# Minibinder variants against a DUF1990 domain-containing protein

The target was a DUF1990 domain-containing protein from Sclerotiniaceae.

Target sequence: MPLSMLSVSKLLVPTTVAGLGMILYLQDHPLSTAKTATITSYQQLSPSFARSSQSFSSIINPRNHINIADSYKIWLSKADIRNRSDEEILATFTHGFFAGWVFTPERYLIASLRSLGMKFIPCGYSRMSPGPILELESLSDKTLPPKGSLLFGGNFMVLFTKTDGDTRRNSPSCVEIGYGDDRKQFSGMHSFELIHERDGAIIWYSSVSCNPTVNKRPFPDWVFTFHRWYARTLFRDGVAAILATE

Starting binder sequence: NDEAEYAARVMSRFVSLLAKLARLIAAGEDDSDEFEEAKEELRQLLVDDGALIGAAFSAPLKVEA

The two are predicted to dock like this:
């Protein structure tokens, strides 16, 4: 069969599958369209993370270089979060973020490349001691992994967890997960915060990255435009996990 | 602008190499010279630009040289 004829057919099939997948993803995502419309997106960090994160200031970006940030929040009612501890809510969100439909292709891609013999550079930081590697099947949806845990073959590291509100201050419960290396050209983190309010709570996901060794933007803007779409859809999977465990 | 064009070329090559590897697997040619060459090209791309590729998603895809 001529290569040109196979090339057209081969392009048509993947394009059709990708288009169908996108339509199904947008329509059949576990979070309803109405609930999805209540997500607020920002091109900045949450205020509490920006003000107080020691992981960001000491580990991810110790030279205080230019950073690129985005965040996503949703308000959840008491009925949505019912009778769960802060740790359980954040662990369920974290599990949904990494075990959901959006992250699964990335996770399988990483695993597939490893099976082809590619050796990924693990996440590492000057000021952190690495812990054990936890694969998805070891990632609990009820308890947070301990500080230093490496996830999914080493691509992510748990930097910090806090699941009790400071009784002297109304500070959020949070989990902070880093990627990259402060000795290289790309370093960043995901921060998941739970902030209690009178009639419910806010889940706030912040993502921030920098070039920790050179004070410049690490990549061009369109890379981060795609990232923001991806990050928002990861956030939806995390929220959907919270809502699904009713 | 030059950085934006470079990043676009990197992403295009990444997708193209993945598509080639998938095609060769589907054709039963995953033991061919073409498959090994595409695999090595992908490895080198990830060595050179894995952080750029991963930044579009959620984490770097940096590979050891």
């Amino acid at each position: 069969m001529p290569l040109s004829m196979l090339s057209v057919s081969k392009l048509l099939v993947p394009t059709t599958v990708a288009g169908l997948g996108m339509i199904l993803y947008l329509q059949d995502h576990p979070l309803s369209t109405a609930k999805t419309a209540t997500i607020t997106s920002y091109q900045q960090l949450s205020p509490s993370f920006a003000r107080s994160s020691q992981s960001f200031s000491s580990i991810i970006n110790p030279r205080n270089h230019i950073n690129i940030a985005d965040s996503y929040k949703i308000w959840l009612s008491k009925a949505d979060i019912r009778n769960r501890s802060d740790e359980e809510i954040l662990a369920t969100f974290t599990h949904g973020f990494f075990a959901g439909w959006v992250f699964t292709p990335e996770r399988y891609l990483i695993a597939s490349l490893r099976s082809l013999g590619m050796k990924f550079i693990p996440c590492g930081y000057s000021r952190m001691s690495p812990g054990p590697i936890l694969e998805l099947e070891s990632l609990s949806d009820k308890t947070l992994p301990p500080k230093g845990s490496l996830l999914f073959g080493g691509n992510f590291m748990v930097l910090f967890t806090k699941t009790d509100g400071d009784t002297r201050r109304n500070s959020p419960s949070c989990v902070e997960i880093g990627y990259g290396d402060d000795r290289k050209q790309f370093s960043g983190m995901h921060s998941f915060e739970l902030i209690h309010e009178r009639d419910g709570a806010i889940i706030w996901y912040s993502s921030v990255s920098c070039n920790p060794t050179v004070n410049k933007r690490p990549f061009p803007d369109w890379v981060f435009t795609f990232h923001r779409w991806y990050a928002r859809t990861l956030f939806r999977d995390g929220v959907a996990a919270i809502l699904a465990t009713e | 602008n030059d950085e934006a064009e470079y990043a676009a070329r990197v992403m295009s090559r990444f997708v193209s190499l993945l598509a080639k590897l998938a095609r060769l697997i589907a054709a039963g040619e995953d033991d061919s010279d073409e498959f090994e060459e595409a695999k090595e090209e992908l490895r080198q791309l990830l060595v050179d630009d894995g952080a750029l590729i991963g930044a579009a998603f959620s984490a770097p895809l940096k590979v050891e040289a």

Every structure and outcome reported here was computed, not measured.

1. The predicted effect of P60->V on affinity was strongly detrimental. In the starting design, P60 sat in the binder's C-terminal loop against the target's Y179 and F186, whereas the valine candidate could not be placed reliably. Proline probably held the loop in a shape that fitted these aromatic rings, which a similarly sized hydrophobic residue could not reproduce.

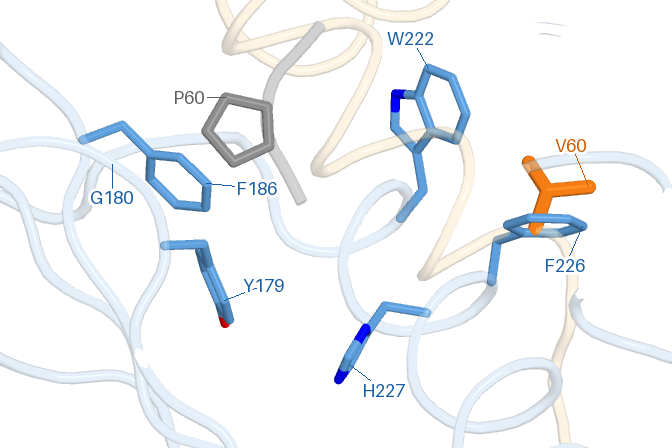
P60->V laid onto the earlier design's pose near target Y179, G180 and F186, with the old side chain gray, the new one orange and target residues blue. Only one of the repeated predictions is pictured each time, with dashes for its possible hydrogen bonds; the description keeps to bonds found in a majority of the models.

2. For L52->E, binding was expected to hold at about the starting level. Leucine and glutamate at this helix 2 position both rested against the target's F219, and binder L46 gained a contact with target M118. The carbon stem of glutamate may have supplied enough of leucine's packing. The edit was not kept.

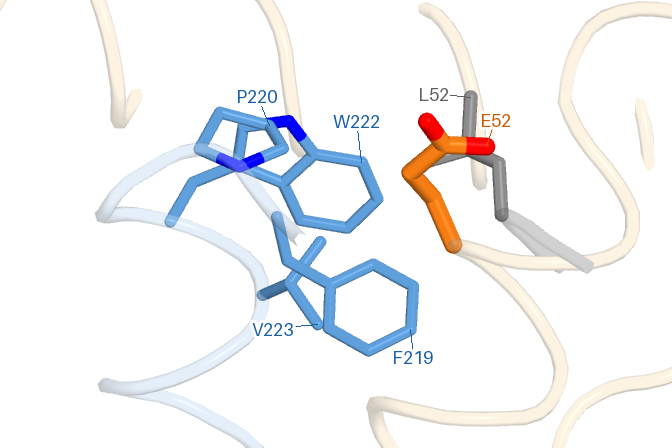
L52->E with target F219, P220, W222 and V223.

3. Together, S58->R and P60->I were predicted to reduce affinity sharply. In the binder's loop, S58 had hydrogen-bonded to the target's E106 and, through its backbone, to H190. This candidate had no dependable bound structure. Arginine may have been too large for the serine site, although losing the proline could have been enough to explain the drop.

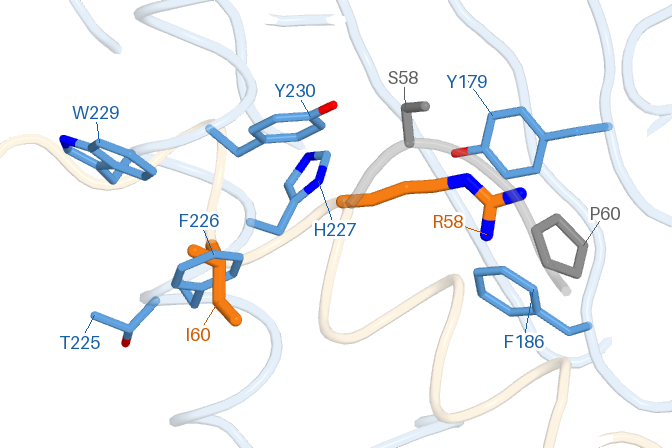
S58->R and P60->I laid onto the earlier design's pose near target Y179, F186, F226 and Y230.

4. Against the target, the form with A51->K and E64->D was predicted to perform worse than the best design so far. A51 in helix 2 had touched the target's F186, while E64 in the loop had lain against target K119 and shared a backbone hydrogen bond with it. The new complex was too uncertain to interpret, so neither edit could be singled out.

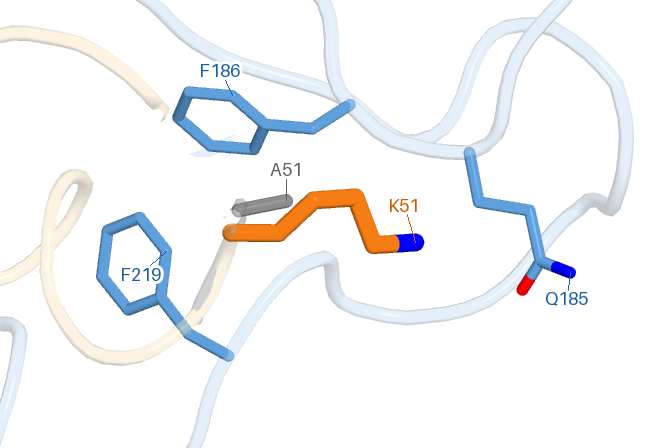
A51->K with target Q185, F186 and F219.

5. The A8->W variant was about level with the best design so far in modelled binding. Alanine in helix 1 had only grazed the target's W222, and tryptophan packed against it. The added aromatic contact brought no clear benefit, perhaps because binder A7 and M11 already covered that ring. The starting design remained in place.

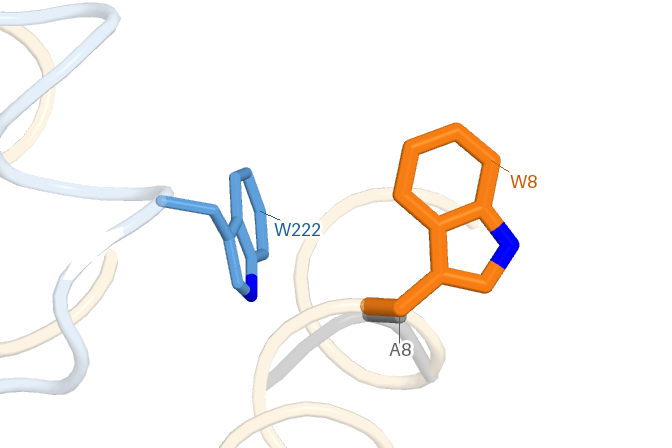
A8->W beside target W222.

6. For predicted binding to the target, R43->H was highly beneficial. Both side chains packed from helix 2 onto the target's M118. Elsewhere, binder V63 traded target M118 for K119, and binder F57 lost its contact with target E106. These shifts did not explain so large a gain, though a compact, mostly neutral ring may have suited methionine better than a long, charged side chain. The edit was carried forward.

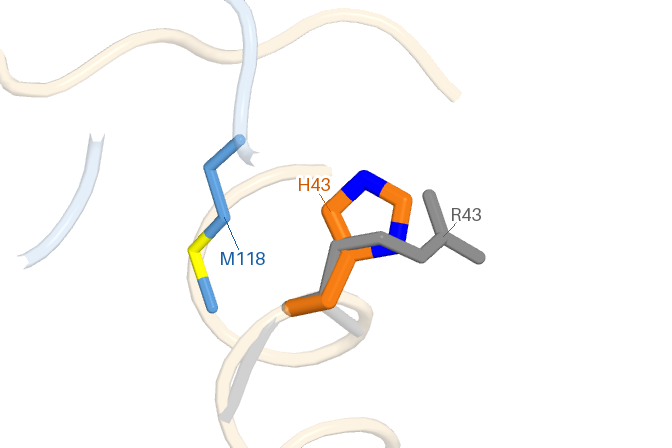
R43->H beside target M118.

7. The computed effect of K39->R with P60->G on affinity was severely detrimental. K39 in helix 2 had rested on the target's L116, and P60 on its Y179 and F186, but no reliable complex emerged after the edits. Glycine would remove both the packing surface and the rigidity of proline, a likely cause given candidate 1, although it was not tested alone.

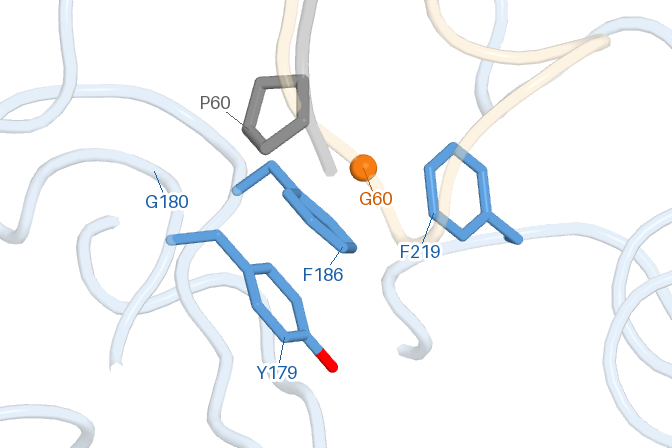
P60->G with target Y179, G180, F186 and F219.

8. For L46->Y, binding was expected to fall steeply. In the best design so far, this helix 2 leucine lay against the target's L113. With tyrosine, the binder's placement became uncertain. The larger ring and its polar hydroxyl may have fitted poorly against that hydrophobic surface, and leucine was retained.

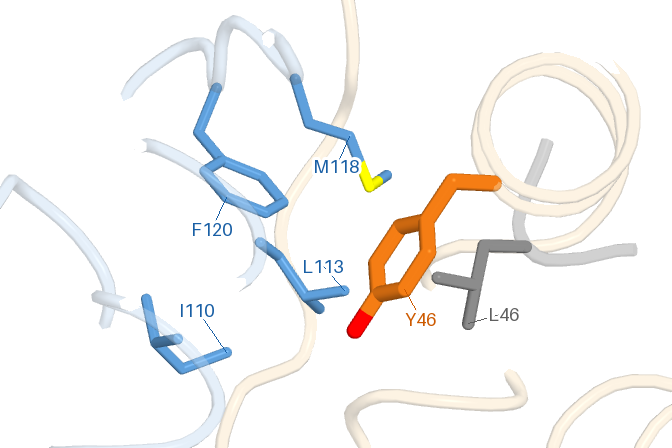
L46->Y with target I110, L113, M118 and F120.

9. The K62->E substitution was predicted to enhance affinity for the target. This loop residue kept its backbone hydrogen bond with the target's I121 but stopped packing against it. A negative charge may have been more welcome near target lysines such as K184, although no salt bridge appeared. The edit joined R43->H in the best design so far.

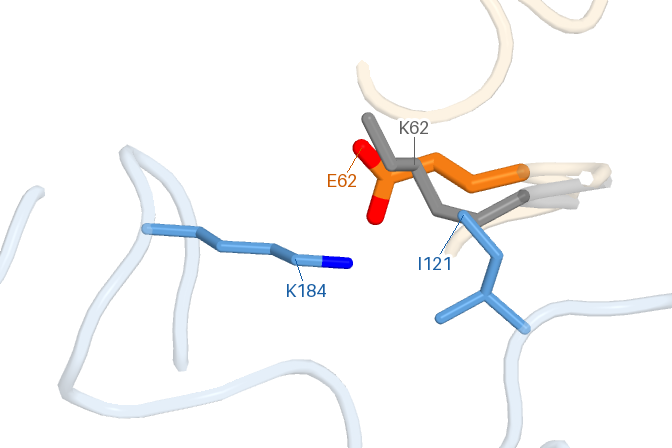
K62->E with target I121 and K184.

10. In the predictions, the form with A7->M and E64->W performed worse than the best design so far. Both positions kept their contacts, while M7 in helix 1 added the target's V223 and W64 in the loop added its I121. However, binder F57 and S58 lost their backbone hydrogen bonds to target H227 and H190, and binder A59 left target Y179. Poorer seating of the loop plausibly outweighed the extra packing, and neither edit was kept.

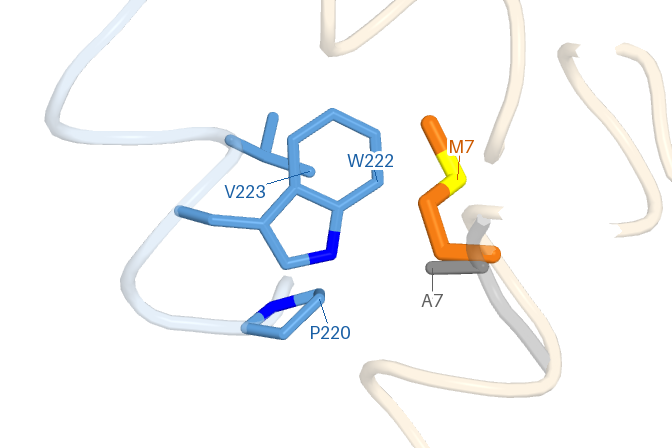
A7->M with target P220, W222 and V223.

11. The A22->S variant was essentially no different from the best design so far in predicted binding. Alanine at this helix 1 position had no consistent partner, whereas serine formed a hydrogen bond to the target's T16. That bond may only have replaced one the hydroxyl would otherwise make with water. Alanine stayed.

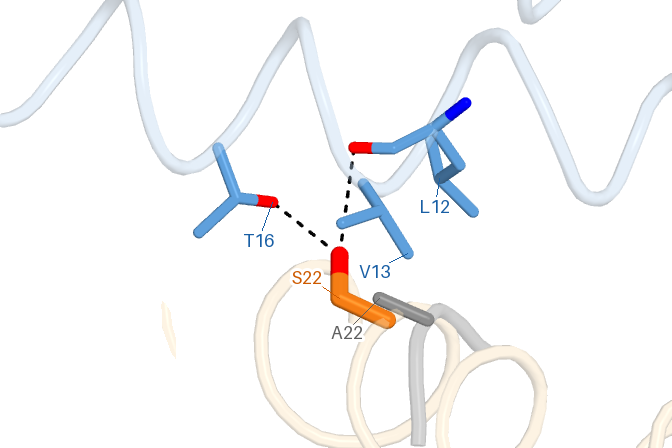
A22->S with target L12, V13 and T16.

12. For modelled binding to the target, A51->P was harmful. Alanine in the best design so far only brushed the target's F186 and F219, as did proline, so the contacts offered no explanation. Proline lacks the amide hydrogen used in helical bonding and may have strained helix 2 ahead of the loop.

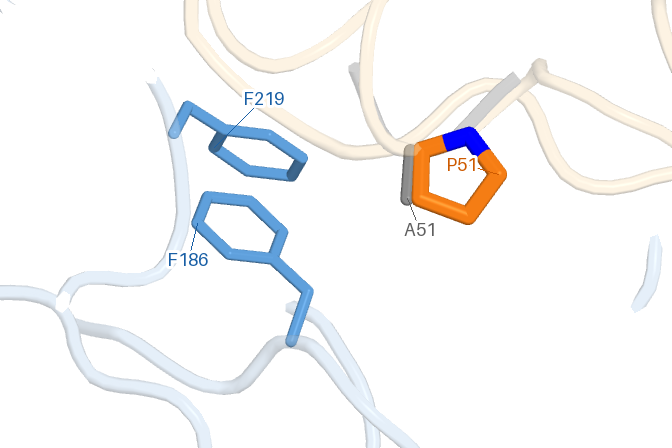
A51->P with target F186 and F219.

13. The expected effect of K39->Y with V63->D on affinity was strongly detrimental. Binder K39 had contacted the target's L116, and V63 in the loop had lain against its K119 and F120. The candidate gave no trustworthy bound arrangement. Placing a charge against phenylalanine could have been costly, but the bulky tyrosine might also have contributed.

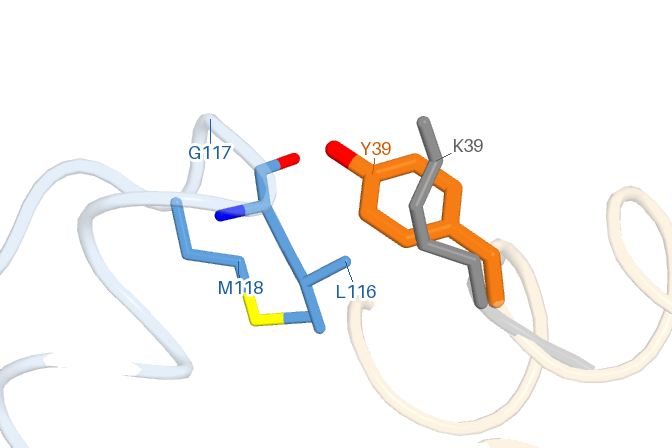
K39->Y laid onto the earlier design's pose near target L116, G117 and M118.

14. For I25->T with L42->T, binding was expected to hold. In helix 1, T25 met the target's S9, where isoleucine had made no lasting contact. In helix 2, T42 preserved leucine's contact with target M118. The smaller, more polar residues seemed tolerated as a pair, though opposing effects could have cancelled. Neither was carried forward.

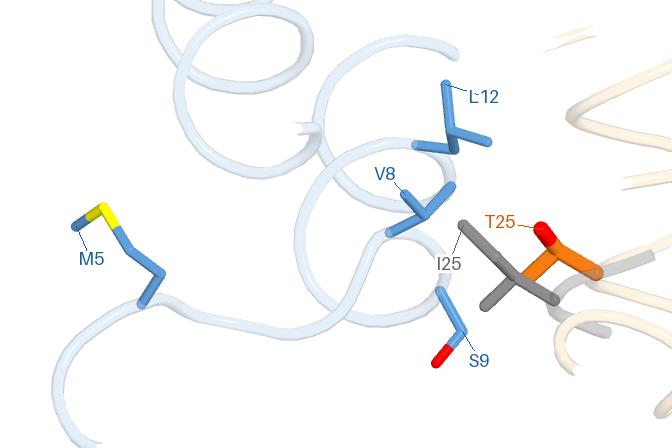
I25->T with target M5, V8, S9 and L12.

15. The A56->F substitution was predicted to be roughly neutral for affinity. Alanine at the end of helix 2 touched the target's F226, and phenylalanine also reached W222 and V223. Some contacts formed elsewhere, but binder M11, F35 and F57 lost theirs with target W222, L116 and F226, respectively. The ring apparently redistributed packing without improving it, and was not kept.

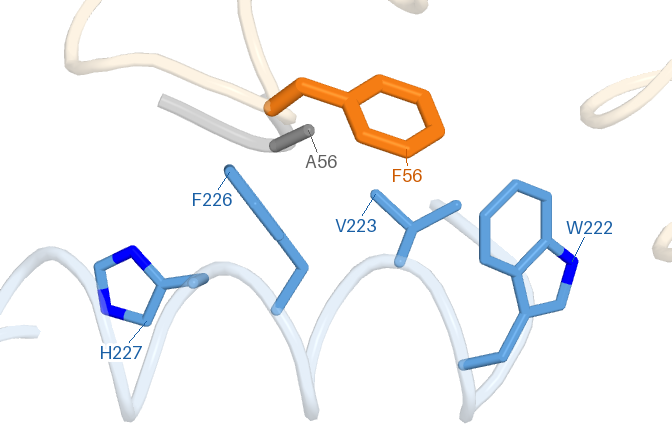
A56->F with target W222, V223, F226 and H227.

16. Against the target, the form with K39->R and S58->T was predicted to perform better than the best design so far. R39 still packed against the target's L116 and added a hydrogen bond to its backbone. T58 kept serine's hydrogen bonds to target E106 and H190 and its contact with F156, while adding packing against F103, E106 and Y230. Threonine's extra methyl group may have filled a small aromatic pocket, and arginine may have secured helix 2, but their contributions were not separated. Both edits were kept.

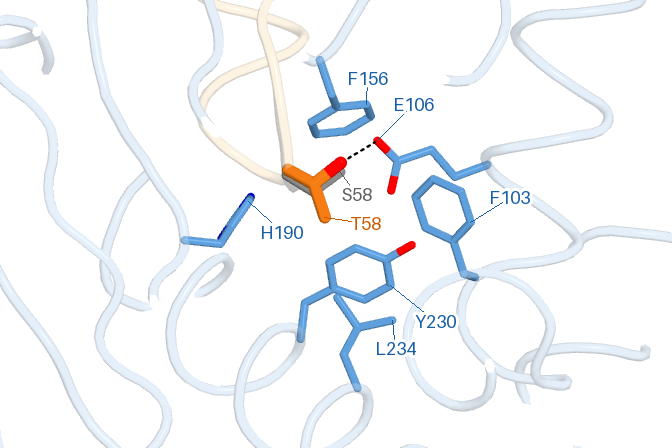
S58->T with target F103, E106, F156, H190 and Y230.

The best design overall was candidate 16, which carried K39->R, R43->H, S58->T and K62->E. Its interface was modelled with confidence, and its predicted binding ranked far above that of the starting design.

Final binder sequence: NDEAEYAARVMSRFVSLLAKLARLIAAGEDDSDEFEEAREELHQLLVDDGALIGAAFTAPLEVEA

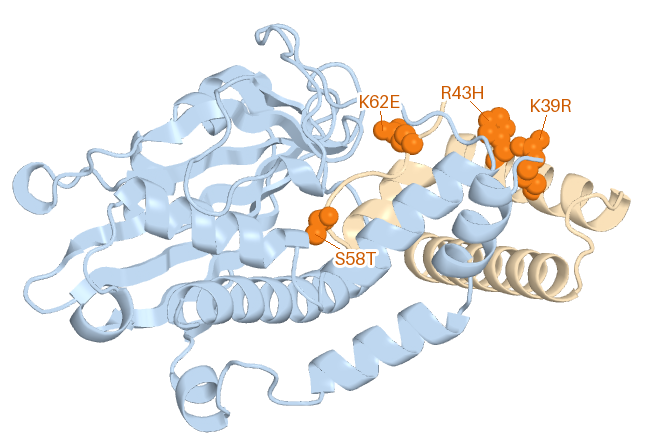
The whole final complex, with the target pale blue, the binder pale orange and the side chains that differ from the start shown as orange spheres.

The predictions favored a binder whose loop, from position 57 to 64, combined close packing with backbone hydrogen bonds to the target's H227, H190, I121 and K119. Proline was preferred at binder position 60, against target Y179 and F186, and a small hydroxyl-bearing residue at 58, beside target E106. Glutamate ranked above lysine at 62. Hydrophobic residues completed the loop: binder F57 lay against target F226 and Y230, and binder L61 and V63 against target F120, though 57 and 61 were never varied.

Along helix 2, the favored binder met the target's L113, L116 and M118 with leucine at 46, histidine at 43 and arginine at 39, the last beneficial only as tested alongside T58. The predictions argued against replacing P60, putting tyrosine at 46 or putting proline at 51. Evidence against charged residues at 51, 58 and 63 was less direct, coming only from paired edits. Extra bulk facing the target's W222 and new polar contacts from helix 1 brought no predicted gain, so preserving the fit of the loop appeared to matter more than adding contacts.